Fitting a small helical binder to a bacterial EIIA protein

A binder pays for every polar group it strips of water, and this site mixes such groups with greasy ones. The target, the ascorbate-specific PTS system EIIA component from Bacillales, presents loops rich in backbone hydrogen-bonding groups alongside helices carrying leucine, isoleucine and valine, with histidines and charges scattered between them. The problem is to cover the hydrocarbon without stranding the polar atoms.

Target sequence: MGLIEFTTKNVELQVDAKDWEEAVRKSVSILEKNNHVNTEYVEHIIQNIDEYGPYILIHPGLAIPHSRPENGVNRIGFSLLTLSTPVYFSGSDNSVEVLISFSAVDNRNHLEIIKMIVDIVEHGLIEKLPDVHSIHELNELMEEVTFSE

Starting binder, a 92-residue miniprotein: SFREEKEKILEKLIERMKEGGQVYFQDLIIAILIIAILLGGSLSEIVEKFFAIIEEHGADSEKFTLEDFEKILDELLEFFEEKRKERDEEEE

The two are predicted to dock like this:
């Protein structure tokens, strides 16, 4: 899994969600369907948000749902989900339209995924992703991140 | 505000680290990203420097001591300060 790929298996665009919990569950369910994580994984994520607040909001518009490997991770994976209408986490003035959920089995997997996410953020792609409607369009947009390293 | 929210989350993360005596890698990354947000620095530079520091400490460790966290943080803060000085000198 050194190469980042966006396909119909790990991407869902323009998804409806009524609130932040539904958005997180839908984003993580992509990892569940692909057997990257067990169903307990999302419950740990939601529990942490309830306890510590929305720690997964690392950039306006973006949430990165994740938890520890021992909480139901089978292998490295990530999902990209965009919302048709933004959601808000309790206690935050910032809306979320993009969710990148991921699972990592070790520190190197974790760092690789974080590096990808940071590249996406710094290229200004989070602001563009909510307007993407197809996998083809998405992959064209993401070529900038891949070529930068 | 976004900053006040991140400050509160960071305080809770640090409290958990002190109670457990060990720092999980996932928590360390989130703490470092929050600190970068609060300092106004480049996330990419922070992550790259963090990778270098972790490679030096043994990248396969899942758990770090609080002392390890403090050392990592000190190295990152020194890095930020050097980058800030370089920018200030170039702007003159």
């Amino acid at each position: 899994m050194g190469l980042i790929e966006f396909t119909t298996k790990n991407v869902e665009l323009q998804v409806d969600a009524k609130d932040w919990e539904e958005a997180v569950r839908k984003s993580v369910s992509i990892l569940e369907k692909n057997n990257h994580v067990n169903t307990e994984y999302v419950e740990h994520i939601i529990q942490n948000i309830d306890e510590y607040g929305p720690y997964i909001l690392i950039h306006p518009g973006l949430a990165i749902p994740h938890s520890r490997p021992e909480n139901g991770v089978n292998r490295i994976g990530f999902s990209l989900l965009t919302l048709s209408t933004p959601v808000y986490f309790s206690g935050s003035d910032n809306s979320v339209e993009v969710l990148i959920s991921f699972s990592a089995v070790d520190n190197r997997n974790h760092l690789e995924i974080i590096k990808m996410i940071v590249d996406i953020v710094e290229h200004g792609l989070i602001e563009k992703l909510p307007d993407v409607h197809s996998i083809h369009e998405l992959n064209e947009l993401m070529e900038e991140v891949t070529f930068s390293e | 505000s976004f900053r006040e929210e991140k400050e509160k989350i960071l305080e809770k993360l640090i409290e958990r680290m002190k109670e457990g005596g060990q720092v999980y890698f996932q928590d360390l990354i989130i703490a470092i990203l929050i600190i970068a947000i609060l300092l106004g620095g480049s996330l990419s530079e922070i992550v790259e420097k963090f990778f270098a520091i972790i490679e030096e400490h043994g990248a396969d460790s899942e758990k770090f001591t609080l002392e390890d966290f403090e050392k990592i943080l000190d190295e990152l803060l020194e890095f930020f300060e050097e980058k800030r000085k370089e920018r200030d000198e170039e702007e003159e």

Each design adds mutations to the incumbent, the best binder so far, and is compared with it. All structures and binding outcomes here are computational predictions, with nothing measured. Mutations always refer to the binder, and target residues are marked as such.

1. The first design combines I9R, I34H and S61D. I9 rests on target P54 and Y55, I34 has no steady partner, and the backbone of S61 hydrogen-bonds to target N107. The modelled interface deteriorates. D61 keeps the backbone bond, but R9 and H34 only graze the target. Trading a fitted hydrocarbon for a charged chain at position 9 is a plausible cause.

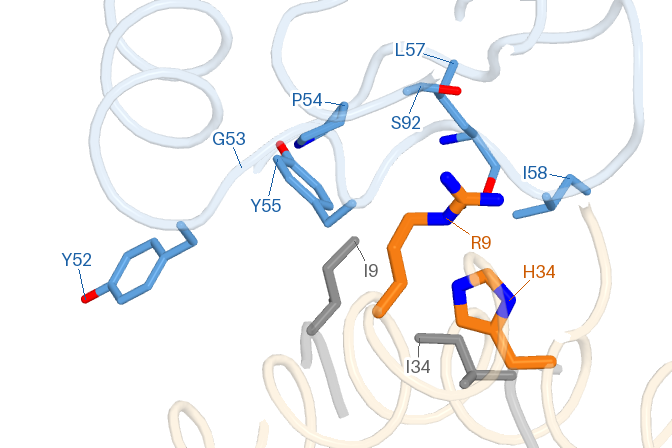
I9R and I34H near target P54, Y55, L57 and I58, with old side chains in gray, new ones in orange and target residues in blue. Only one of the repeated predictions is pictured each time, with dashes for its possible hydrogen bonds; a bond that most other predictions lack is treated as absent in the text.

2. Next come K6E, L43D and F51Y. K6 hydrogen-bonds to the backbone of target P54 and L57, L43 lies against target V118, and F51 against target L111 and K115. This is a far poorer predicted binder, with no reliable placement on the target. Either new acid could be responsible: glutamate cannot donate to backbone carbonyls, and aspartate is costly to bury against valine.

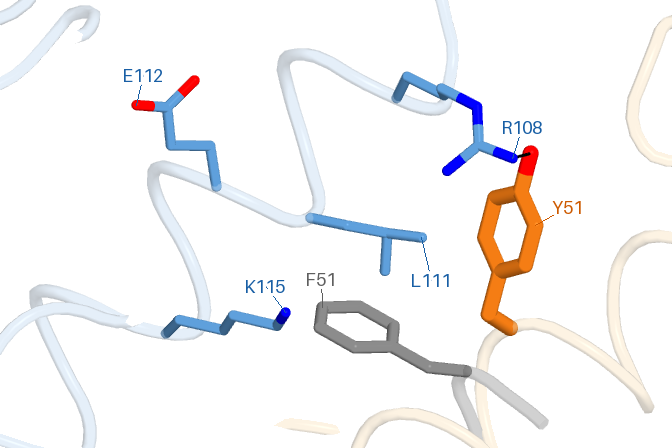
F51Y beside target R108, L111, E112 and K115.

3. Q26Y alters a helix 2 residue touching target R68 and H110, while E62T alters a loop residue that brushes target V105 and N107. In silico, performance is about level, so the incumbent stays. Y26 adds contacts with target H66 and P69 and a hydrogen bond to the backbone of target A104, yet the wider reach brings no net gain.

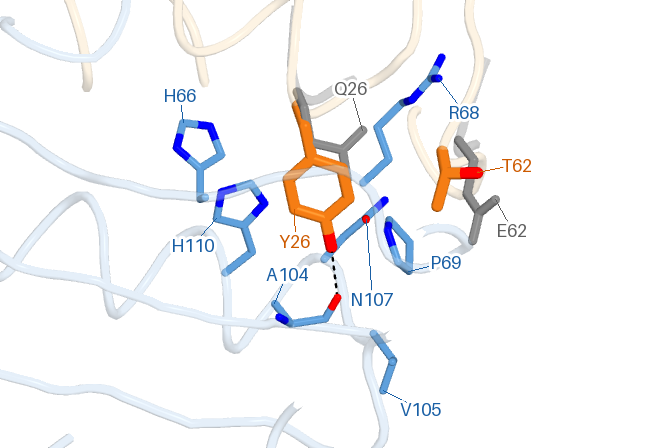
Q26Y and E62T with target H66, R68, P69, A104, N107 and H110.

4. Q26Y and E62T return alongside K6Q, which replaces the lysine bonded to the target backbone. The modelled interface again holds steady, and nothing carries forward. Q6 retains the bond to target L57, while Y26 now bonds to target Y55 and the backbone of H66. Since only K6Q separates this design from the previous one, position 6 appears able to do without its charge.

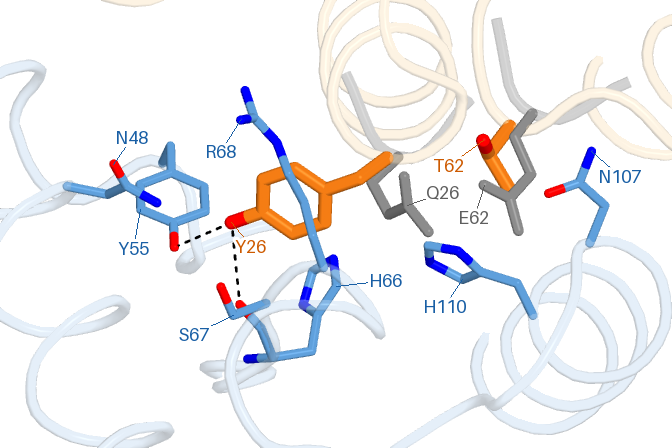
Q26Y and E62T with target Y55, H66, S67, R68, N107 and H110.

5. R16L and I30L act on an arginine that packs against and hydrogen-bonds to target Y52, and an isoleucine touching target H66. The pair underperforms in silico. L16 still meets the tyrosine but cannot bond to it, and L30 lies against target Y55 instead. The missing bond or leucine's different branching could be the cost.

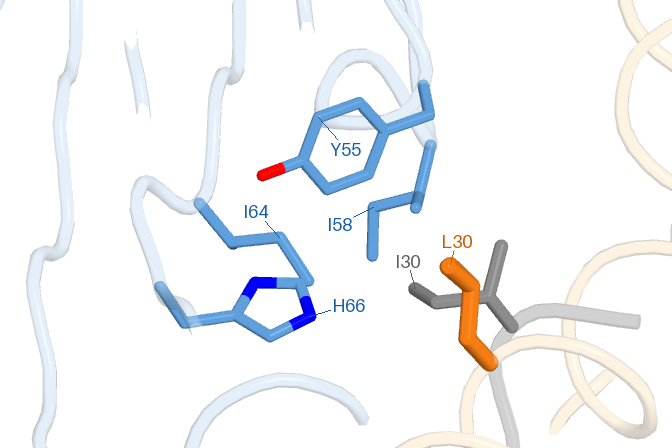
I30L among target Y55, I58, I64 and H66.

6. G20K changes a helix 1 glycine with no steady target contact, and Q26N shortens the glutamine against target R68 and H110. The modelled interface improves, making this the new incumbent. N26 keeps both neighbors and hydrogen-bonds to target H110 and the backbone of S67, suggesting that the shorter amide is better positioned. K20 finds no regular partner here, though it could help by steadying the helix.

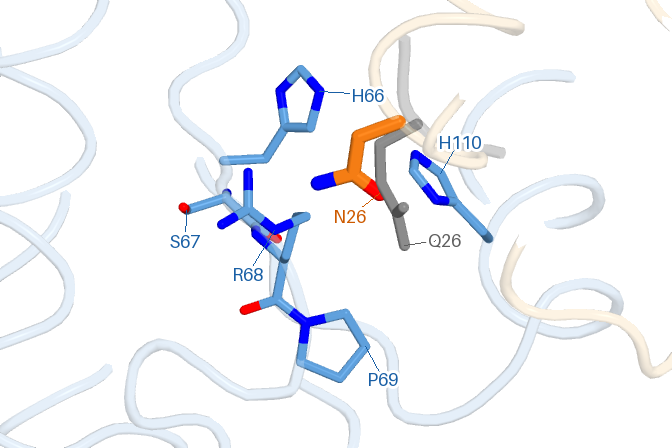
Q26N beside target H66, S67, R68 and H110.

7. In K12F, N26Y and E48D, the outgoing residues are a lysine on target Y52, the newly bonded asparagine, and a glutamate skimming target K115. Together they are predicted to destabilize the complex substantially. F12 and D48 keep similar contacts, but Y26 exchanges the asparagine's bonds for one to the backbone of target A104. Binder F25 and I54 also lose touch with target L111, so the ring may disturb nearby packing.

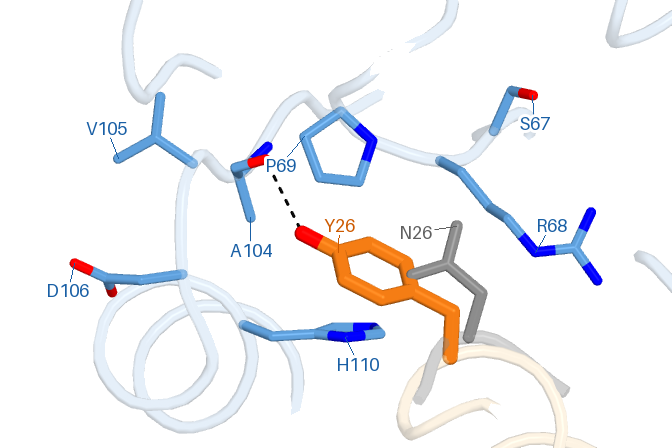
N26Y with target S67, R68, P69, A104 and H110.

8. This design carries F2Y, I29K and A59S. F2 nestles among target L57, H59, P60 and N94, I29 covers target H110, L111 and I114, and the backbone of A59 bonds to target N107. The modelled interface deteriorates sharply. The binder shifts, Y2 retains only target P60, K29 loses steady contact, and the hydrogen bonds of S59 and N26 are gone. Adding polarity to two hydrophobic contacts at once probably unseats it.

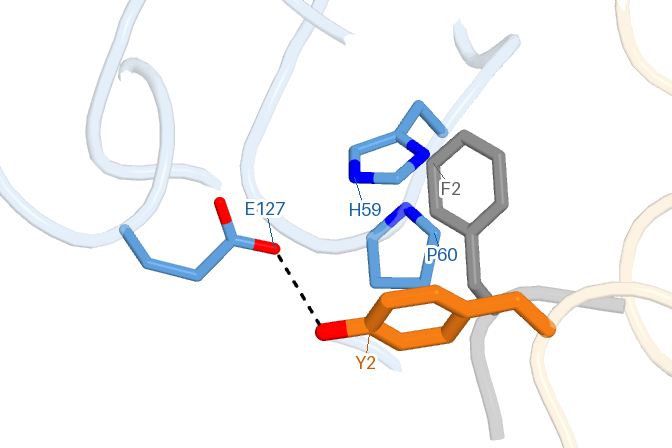
F2Y near target H59, P60 and E127, with the old binder laid onto the new pose.

9. F2Q, R16K and F64A replace the same phenylalanine, the arginine on target Y52, and a strand residue at the fringe of target N107. The result is a much poorer predicted binder, for which no convincing arrangement emerges. Losing the ring at position 2 may remove an anchor, although F64A could also weaken the binder's own fold.

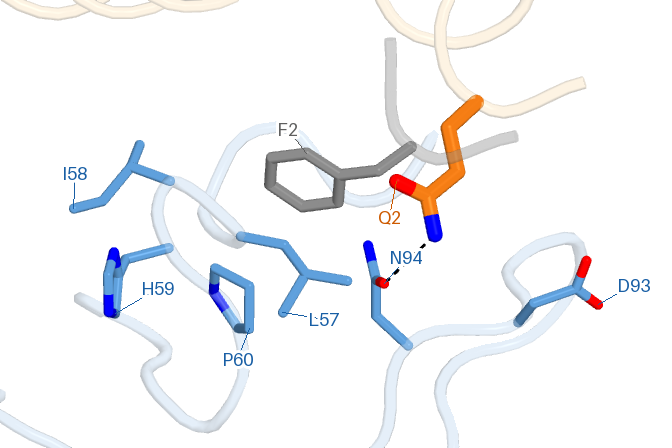
F2Q among target L57, I58, H59, P60 and N94.

10. I30A trims a side chain that, in this incumbent, touches both target Y55 and H66. Its companion, L76M, changes a residue with no steady target contact. The design underperforms in silico. M76 remains uninvolved, A30 hardly reaches the tyrosine, and several neighboring contacts lapse, consistent with a gap opening under helix 2.

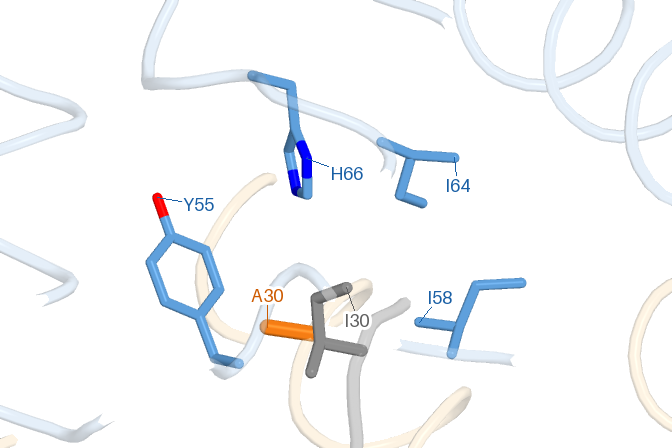
I30A among target Y55, I58, I64 and H66.

11. I30F enlarges that position, joined by S44W and E62T. S44 bonds through its backbone to target E122, and E62 grazes target N107. The mutations are predicted to destabilize the complex considerably. F30 additionally reaches target I56 and I64, and W44 spreads over target K115, V118 and E122, but the backbone bond at 44 and the N26 bond to target S67 disappear. The large rings may crowd out better interactions.

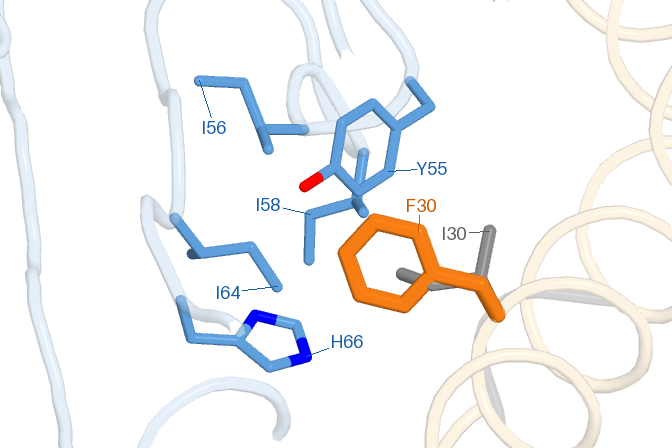
I30F among target Y55, I56, I58, I64 and H66.

12. R16K, Y24N and N26Y involve the arginine on target Y52 and two residues flanking target R68. A poorer predicted binder results. All three keep some packing, but K16 lacks the arginine's hydrogen bond and Y26 lacks both of the asparagine's. As in design 7, tyrosine seems an inadequate substitute for that small amide.

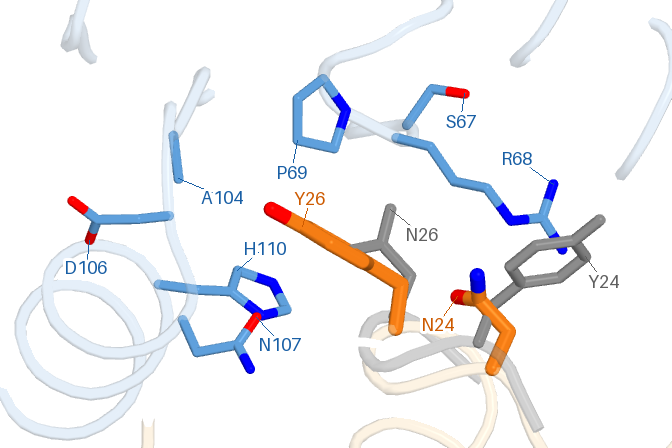
N26Y and Y24N near target S67, R68, P69 and H110.

13. Here the mutations are E5P, I9A and Y24W. E5 hydrogen-bonds to target S92 and N94, I9 sits on target P54 and Y55, and Y24 leans on target R68. The design underperforms by a wide margin in silico. W24 preserves its contact, but P5 makes neither bond and A9 no longer reaches target P54. Helix 1 probably loses its grip, and proline may distort it too.

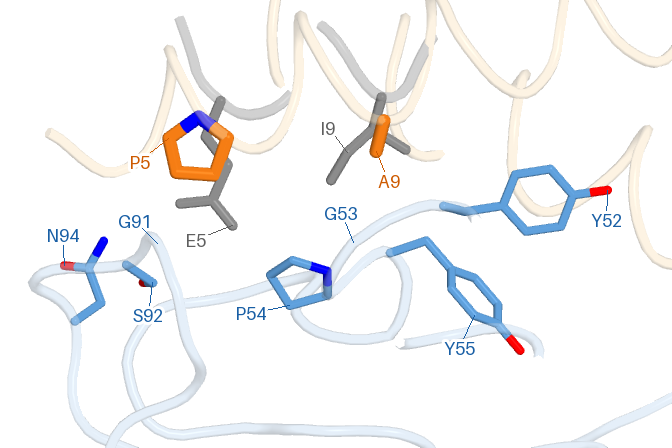
E5P and I9A facing target P54, Y55, S92 and N94.

14. K6Q, on the lysine bonded to the target backbone, is combined with D27L and K63V. Neither D27 nor K63 has a steady target partner in this incumbent. This is a better predicted binder and takes over as incumbent. Q6 keeps the bond to target L57, V63 stays uninvolved, and L27 packs against target Y52 and Y55. Covering those rings with leucine is the likeliest benefit, despite lost hydrogen bonds from R16 to target Y52 and N26 to target S67.

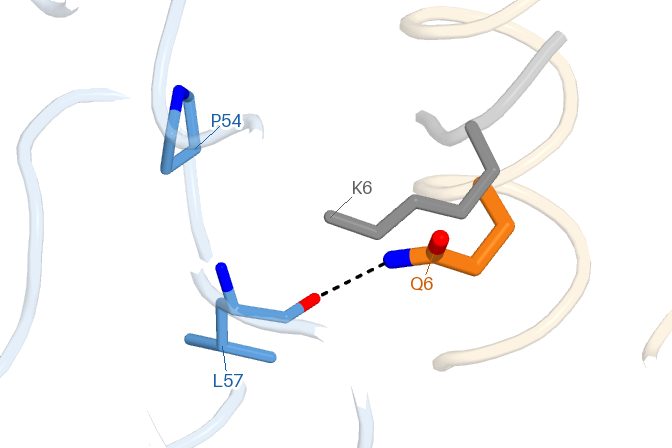
K6Q beside target P54 and L57.

15. Y24T, E55V and E62K remove a tyrosine now hydrogen-bonded to target R68, a salt bridge to target R108, and a like-charge pairing with target E70. The modelled interface is essentially unchanged, and the incumbent remains. T24 still touches its arginine, while V55 and K62 make only glancing contact. These polar interactions may be worth little, or the relieved repulsion may offset their loss.

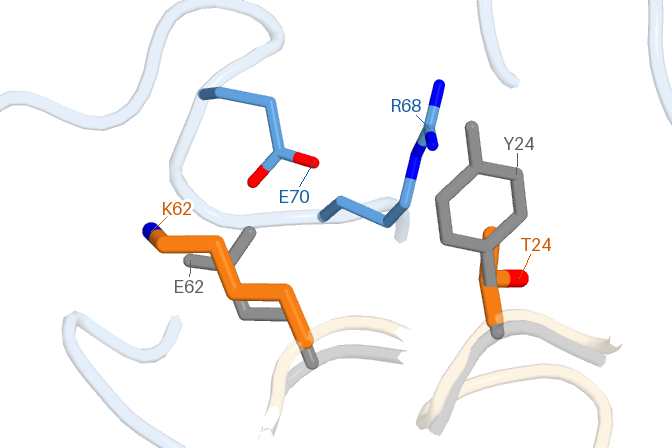
Y24T and E62K near target R68 and E70.

16. L43R changes the leucine that packs against target V118 and bonds through its backbone to target E122. With it come A59Y, at the backbone bond to target N107, and E62Y, near target E70. The design is a far poorer predicted binder, without a dependable docking position. A charge at 43 again accompanies loss of the pose, as in design 2, though two bulky rings in the loop could also be responsible.

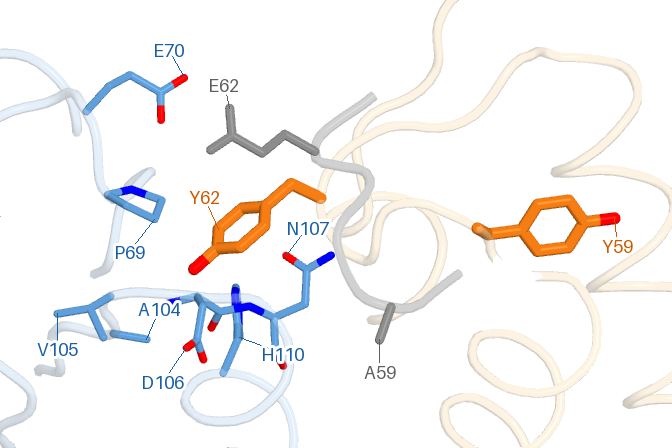
E62Y and A59Y near target E70, V105 and N107, with the variant laid onto the earlier design's pose.

17. F51S, D60E and E62T replace a ring on target L111, an aspartate brushing target N107, and the glutamate near target E70. The combination is predicted to stabilize the complex and becomes the incumbent. All three new residues touch the target only lightly, so the contacts offer little explanation. Removing the repulsion at 62 may help, but earlier designs containing E62T show no gain.

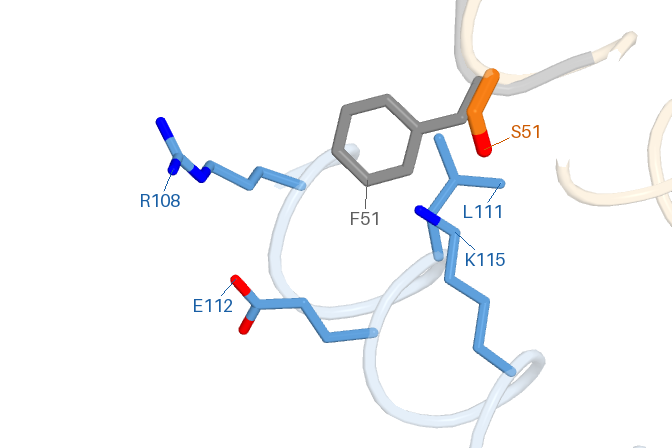
F51S beside target R108, L111, E112 and K115.

18. F2L and F25W exchange two phenylalanines, one among target residues L57 to P60 and N94, the other against target N107, H110 and L111. The modelled interface deteriorates markedly. L2 loses target I58, and nearby E5 lets go of target S92 and D93, while W25 keeps its neighbors and adds a hydrogen bond to target H110. Leucine may underfill its site, though strain from the tryptophan cannot be excluded.

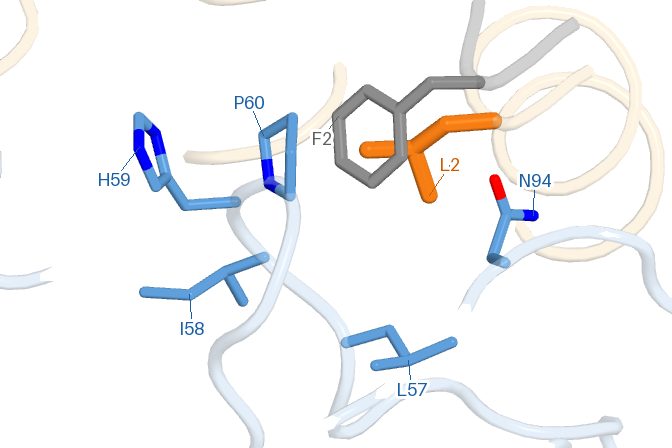
F2L among target L57, I58, H59, P60 and N94.

Design 17 is the best overall, a far better predicted binder than the start, with a confidently modelled interface. It carries K6Q, G20K, Q26N, D27L, F51S, D60E, E62T and K63V. In this model, binder R16 and K20 both form salt bridges to target E51, and N26 packs against target H66 without its earlier hydrogen bonds.

Final binder sequence: SFREEQEKILEKLIERMKEKGQVYFNLLIIAILIIAILLGGSLSEIVEKFSAIIEEHGAESTVFTLEDFEKILDELLEFFEEKRKERDEEEE

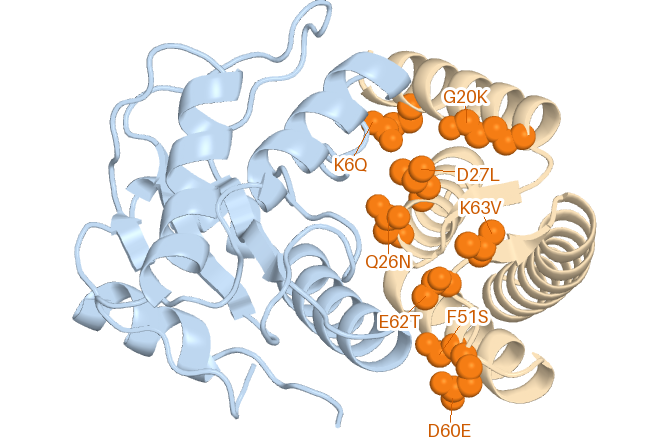
The final complex, with the target in pale blue, the binder in pale orange and side chains that differ from the start as orange spheres.

What does this target want? Because the mutations come in groups, individual preferences remain inferences, but the predictions favor closely fitted hydrophobic side chains. These are phenylalanine at binder position 2 against the target's L57 to P60 loop, isoleucines at 9 and 30 and leucine at 27 around target Y52 and Y55, and F25, I29 and L43 along the target helix bearing L111, I114 and V118.

Around those contacts, the predictions favor glutamate at binder position 5 for target S92 and N94, a hydrogen-bond donor at 6 for the target backbone, arginine at 16, and a compact asparagine at 26. The binder backbone should stay within bonding reach of target E122 and N107, while positions 24, 51 and 55 appear more forgiving. The changes to avoid are charges at 9, 29 or 43, resizing I30, replacing F2, and adding large rings merely to touch more of the target.